# A nanobody at the loops and helix edges of a MaoC-like domain

A site built from loops and helix edges mixes nonpolar side chains, charges and exposed backbone. A binder must cover the greasy parts without stranding the polar ones, since a group that gives up water needs a new partner. The target here is a MaoC-like domain-containing protein from Actinomycetes, and the binder is a nanobody of 118 residues.

Target sequence: MTQAQTLAKGDILAEDTHLITRESLVRYAGAAGDFNSIHYSDQAAKDAGLPGVLAHGMLTGALALQTVIDWLGGDSTRIRSYETRFTRPVVVDASAGAKVVVTAKVGKVEDDSIRVDLVVKCDDTTVLGKTQATVAR

Starting nanobody: QLQLVESGGGLVQAGGSLRLSCTASGSVWLMGWFRQGPGKEREFVASIWWDGDETYYADSVKGRFTISRDNAKNTLYLQMNSLKSEDTAVYYCAAWDYDEYGRPYEHWGKGTRVTVSS

Predicted starting complex, target first:
Amino acid sequence: MTQAQTLAKGDILAEDTHLITRESLVRYAGAAGDFNSIHYSDQAAKDAGLPGVLAHGMLTGALALQTVIDWLGGDSTRIRSYETRFTRPVVVDASAGAKVVVTAKVGKVEDDSIRVDLVVKCDDTTVLGKTQATVAR
Amino acid sequence: QLQLVESGGGLVQAGGSLRLSCTASGSVWLMGWFRQGPGKEREFVASIWWDGDETYYADSVKGRFTISRDNAKNTLYLQMNSLKSEDTAVYYCAAWDYDEYGRPYEHWGKGTRVTVSS
Repeated sequence: MTQAQTLAKGDILAEDTHLITRESLVRYAGAAGDFNSIHYSDQAAKDAGLPGVLAHGMLTGALALQTVIDWLGGDSTRIRSYETRFTRPVVVDASAGAKVVVTAKVGKVEDDSIRVDLVVKCDDTTVLGKTQATVAR
Repeated sequence: QLQLVESGGGLVQAGGSLRLSCTASGSVWLMGWFRQGPGKEREFVASIWWDGDETYYADSVKGRFTISRDNAKNTLYLQMNSLKSEDTAVYYCAAWDYDEYGRPYEHWGKGTRVTVSS
């Protein structure tokens, strides 16, 4: 779909803000089969010594990749590989939720592919490390 | 592999103070203290974000206990003041990291015993 004429390392491809709500976590728990109560119960999170109800790490990772897919016009078949590292939690407030800002940048340009580097932040703190997608040209 | 080593436990009279230490072999996103009293389930005491200095306390210890850290020494502290007999427990240092699937994963020390005499 999108064919940038010339891409160079550091070019910004997209920037999205994803809102995660307590409802989002309920939907994800059902889809993923991950019903750990730290994702929906404030008391459970408190009892575990956590800063609050946490988003599923995999949900955050998926939202970052969605930014790349959207940049590709929805053509997920162009994604060759994706990797991420979970470094910090995303705390989801009961009323405000959590805003996850994803910035997609060109990391490396190859003859047949582009490595897209993703900067993923919540409250100005990086929550995913070494987050990269390889996209077919 | 992360290793956590607690120290500073001992016998103390009610109303007294004690400081626990926990030396970690590396950095993680959250560290904290749990305790297990005689015949009781392990319970949360206090936690601190490693790089953000946000702290959280169980209601039973608020105002009496202070969690802190020294990042240069990879050391977590628990200052326990105004100790009560119900604070008698084995105190465990805990640290949270992620597994390969982004699920919180706890690491635990072996514990240090605190006995508060009346």

All structures and changes in binding are computed, not measured. Numbering runs sequentially along each chain, following no antibody scheme. Each variant is made from, and compared with, the incumbent, the best design so far.

At the outset, binder W29, L30 and W96 gather around target L50, while binder W49 lies against target P51, P89 and V91. Salt bridges join binder D51 to target R88 and binder D59 to target K46.

## CDR3 and the patch around target L50

Predicted binding by the variant carrying W96Y and P104F, both in the third binding loop (CDR3), surpasses that of the starting design. Tyrosine keeps the tryptophan's contact with target L50, reaches target A48 and hydrogen-bonds to its backbone. Where proline meets only target I38, phenylalanine also covers L50 and L54. A paired hydroxyl and broader nonpolar burial could both help, though their shares cannot be separated. This variant becomes the incumbent.

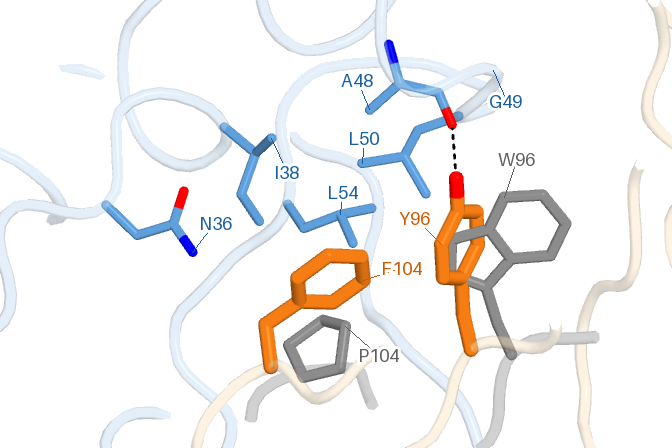
P104F and W96Y near target I38, A48, L50 and L54, with old side chains gray, new ones orange and target residues blue. In every panel, a dashed line is a polar contact in that particular model; the description keeps to bonds found in a majority of the models.

## The surface around target G57 and F86

Under D51Y in CDR2 and G102M in CDR3, the modelled interface becomes much weaker. Tyrosine gives up the salt bridge to target R88 and finds no steady partner. Methionine reaches target M58, T84 and F86, but the glycine's backbone-to-backbone hydrogen bond with target G57 disappears. The added nonpolar contact apparently fails to repay one or both losses.

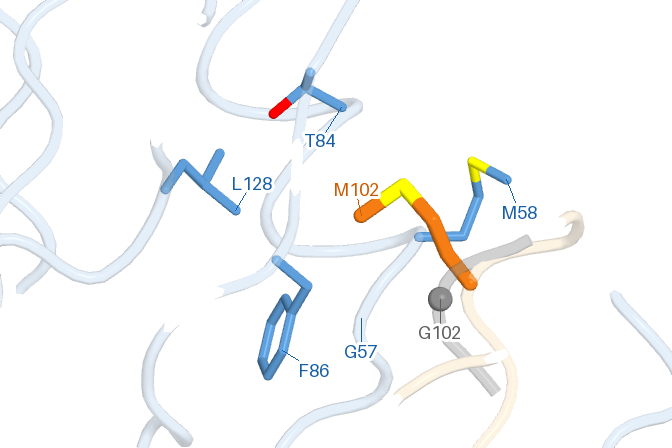
G102M among target G57, M58, T84, F86 and L128.

If Y101G is made in CDR3, predicted binding stays about level. Tyrosine and glycine alike only graze target M58 and F86, so the ring seems to contribute little. Binder Y98 gains a hydrogen bond to the backbone of target A55, but the mutation is not carried forward.

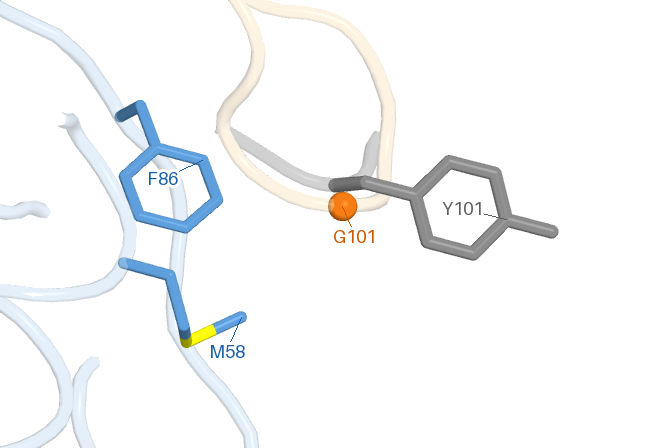
Y101G beside target M58 and F86.

G102L alone is expected to leave the nanobody far less able to bind. Leucine settles against target M58 and F86, and binder R103 gains a hydrogen bond to the backbone of target A32. However, the backbone bond to target G57 is lost again, and binder Y98 leaves target P89. Glycine probably allows a close approach or a backbone conformation that a side chain obstructs.

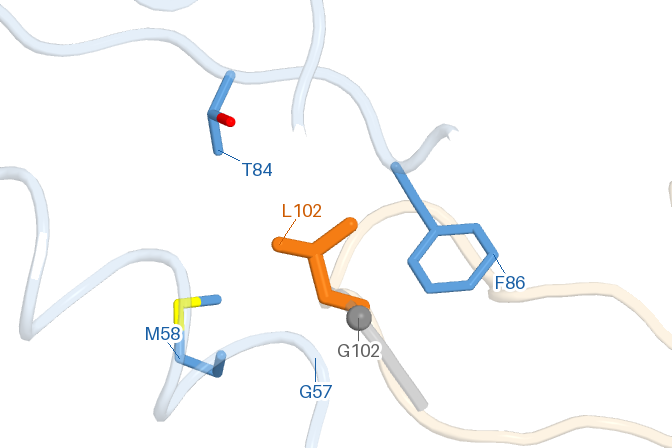
G102L with target G57, M58, T84 and F86.

## The backbone at target A48 and G49

For S47I, at the start of CDR2, together with Y96F, the prediction is greatly weakened binding. In the incumbent, binder S47 and Y96 hydrogen-bond to the backbones of target G49 and A48, respectively. Both replacements lack a hydroxyl, a plausible cause, but the variant cannot be placed reliably on the target and its contacts are unknown.

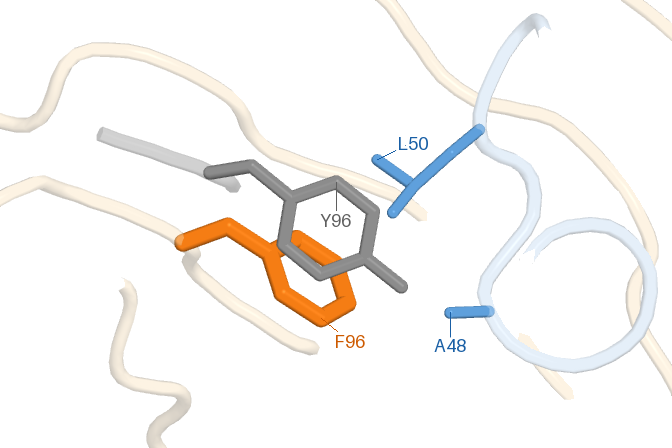
Y96F near target A48 and L50.

## The binder loops facing target F86 to P89

The Y98H variant, altered in CDR3, is predicted to bind worse. Tyrosine spans target G57, F86 and P89, whereas histidine retains only F86. The smaller, more polar ring appears to cover this largely nonpolar surface less well.

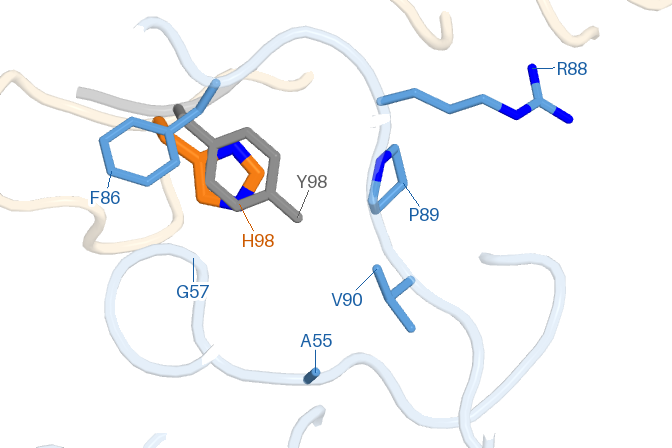
Y98H with target A55, G57, F86, R88, P89 and V90.

Computed binding by the neighboring D99M variant trails that of the incumbent. Aspartate only brushes target F86, methionine makes no lasting contact, and binder R103 comes to rest on target D34. These contacts do not explain the decline.

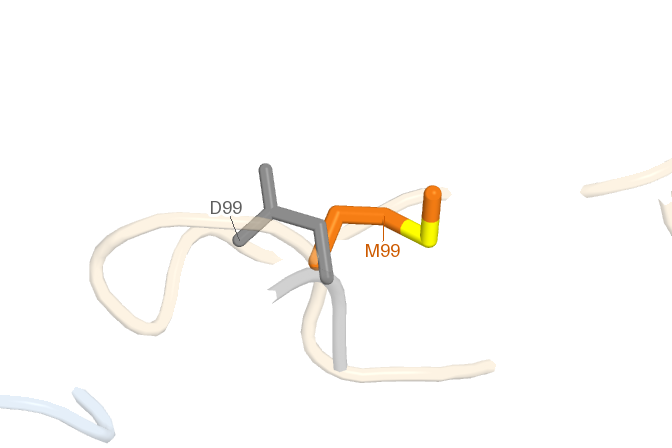
D99M, with no target residue close enough to be drawn.

Under G102Q and R103D, the interface is predicted to become far weaker. Glutamine loses the backbone bond to target G57 and merely skims F86, while aspartate drops the arginine's faint contact with target D34. Elsewhere, binder W29, Y96 and Y98 lose their packing against target L50, A48 and G57, respectively. This suggests that disturbing this stretch of CDR3 shifts how the binder sits.

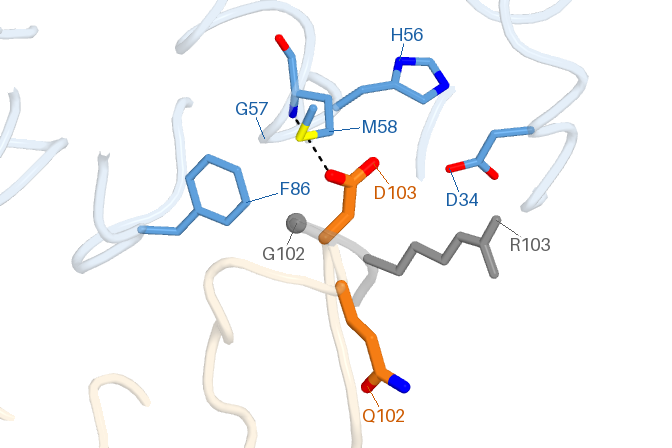
G102Q and R103D near target D34, H56, G57, M58 and F86, with the old binder laid onto the new pose.

If W29Y in CDR1 is combined with G102F, modelled binding falls sharply. Tyrosine keeps the tryptophan's contact with target P89 but trades L50 for T87 and R88. Phenylalanine lies against target G57, M58 and T84 without the backbone hydrogen bond. That loss echoes the earlier replacements of G102, although W29Y may add a cost of its own.

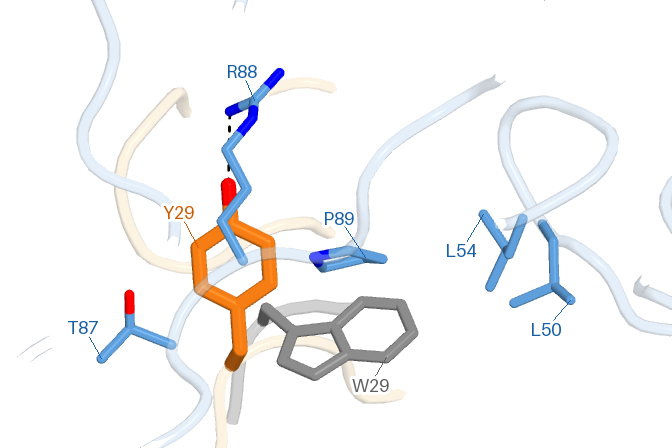
W29Y among target L50, L54, T87, R88 and P89.

Y98R with G102N is expected to leave the nanobody much less able to bind. Arginine holds target F86 but lets go of G57 and P89, and binder W29 parts from target L50. Asparagine touches target G57 without the backbone bond. Even this residue, which often adopts glycine-like conformations, does not restore the pairing here.

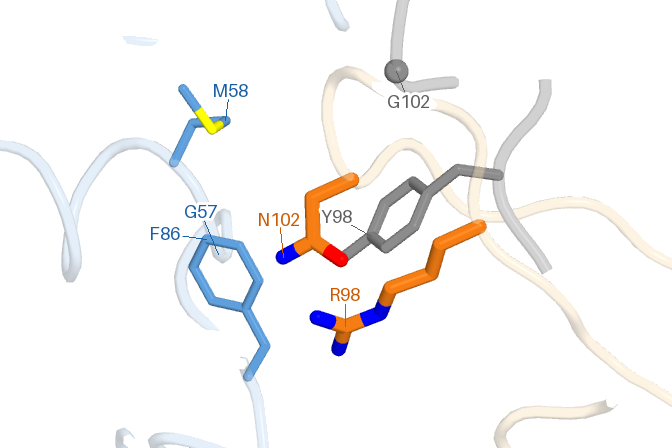
Y98R and G102N near target G57, M58 and F86, with the old binder laid onto the new pose.

## CDR2 against target G49, P51 and R88

For S47H with Y96N, the computed verdict is binding far below the incumbent's. No dependable model of the complex emerges, so the fate of the hydrogen bonds to target G49 and A48 is unknown. Both new residues are polar, but histidine is bulkier than serine and asparagine is shorter than tyrosine. Polarity without matching size and reach is probably insufficient.

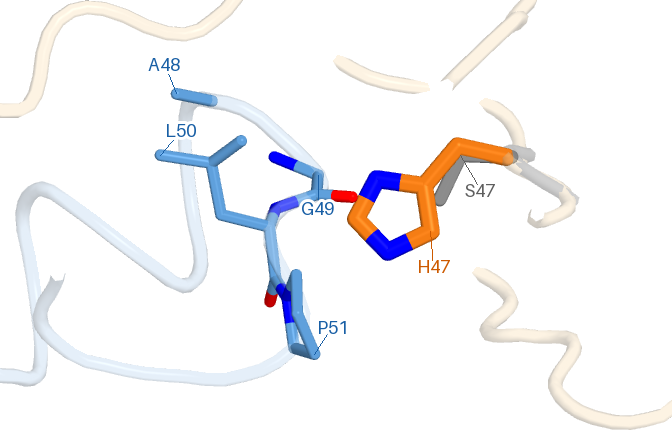
S47H near target A48, G49, L50 and P51, with the variant laid onto the earlier design's pose.

The variant with W49I and Y98L binds worse in the prediction. Tryptophan covers target P51, R88 and P89, while isoleucine scarcely reaches P51. Leucine keeps target F86 and adds R88, but loses G57 and P89. Aromatic faces stack well on proline rings, which may explain the cost of either mutation.

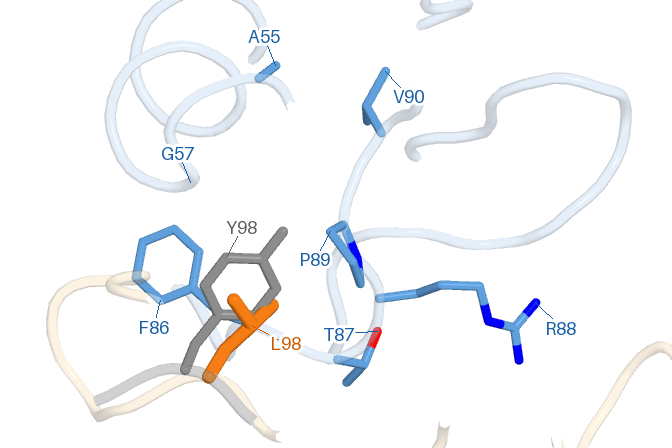
Y98L with target G57, F86, R88, P89 and their neighbors.

Predicted binding by the D51R variant resembles that of the incumbent, which stays in place. The salt bridge to target R88 vanishes, the new arginine finds no steady partner, and binder W49 also loses contact with R88. Tolerance of a charge reversal suggests that the bridge is worth little, perhaps because water competes for both charges.

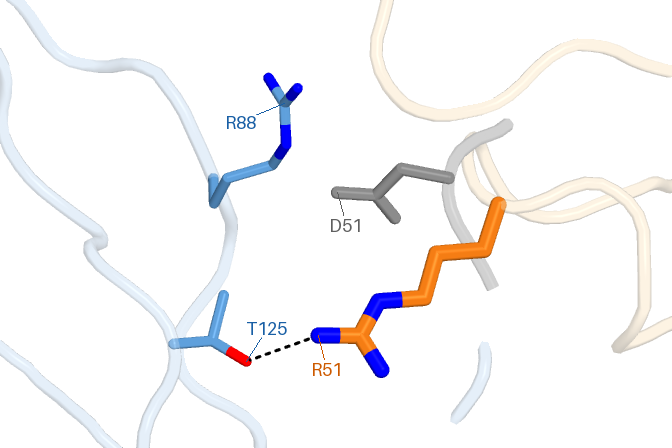
D51R beside target R88 and T125.

## CDR1 and the base of CDR3

Under L30M in CDR1, the modelled interface becomes stronger. Leucine only grazes target G49 and P51, whereas methionine rests against P51. Its longer, flexible side chain probably closes a small gap. This variant becomes the incumbent.

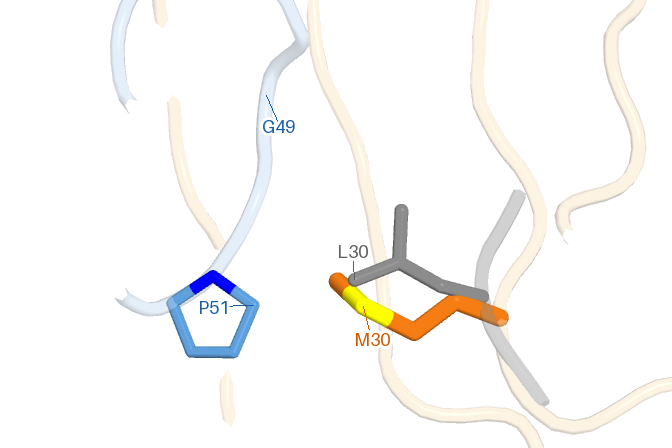
L30M near target G49 and P51.

If V28H in CDR1 and E106Q in CDR3 are then made together, predicted binding goes up. Neither valine nor histidine at position 28 has a steady target contact. Glutamate only brushes target A48, while glutamine hydrogen-bonds to its backbone. An amide can donate to a carbonyl where a carboxylate cannot, a plausible source of the gain, although an indirect effect of V28H is not excluded. Both mutations are kept.

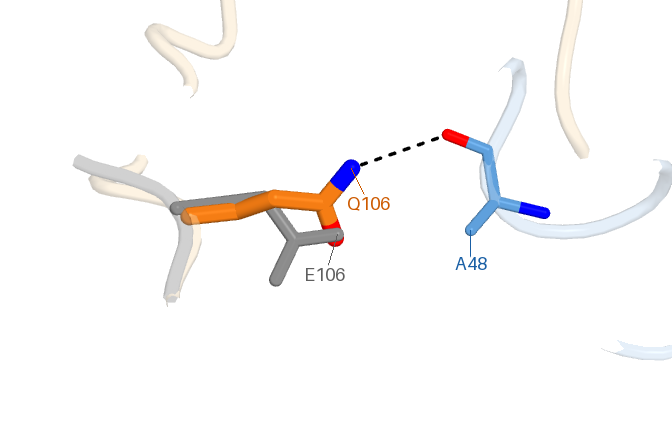
E106Q beside target A48.

## The whole interface

The best design overall carries V28H, L30M, W96Y, P104F and E106Q. It is predicted to bind far better than the start, and its interface is modelled with confidence.

Final nanobody: QLQLVESGGGLVQAGGSLRLSCTASGSHWMMGWFRQGPGKEREFVASIWWDGDETYYADSVKGRFTISRDNAKNTLYLQMNSLKSEDTAVYYCAAYDYDEYGRFYQHWGKGTRVTVSS

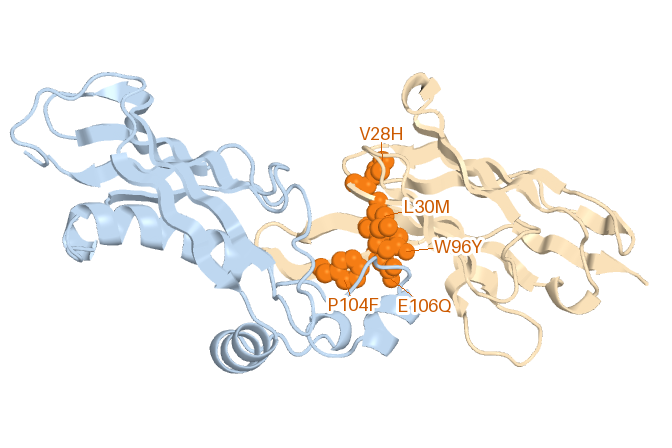
The final complex, with the target pale blue, the binder pale orange and side chains that differ from the start as orange spheres.

The predictions favor a binder that pairs with the target's exposed backbone. Binder S47 offers a small hydroxyl-bearing side chain to target G49, binder Y96 and Q106 offer longer donors to target A48, and binder G102 meets target G57 backbone to backbone. Around these bonds, they favor broad aromatic surfaces: binder F104 on target I38 and L50, W29 on L50 and P89, W49 on P51 and P89, and Y98 across G57, F86 and P89. A flexible nonpolar side chain at binder position 30 reaches target P51. Single mutations support the choices at positions 30, 98 and 102, while the others rest on paired changes.

Binder Y101 and the D51 salt bridge appear dispensable. The predictions disfavor replacing binder S47 and Y96 together, exchanging the ring of Y98, and making D99M. Most consistently, they disfavor a side chain at position 102, even one that adds nonpolar contact.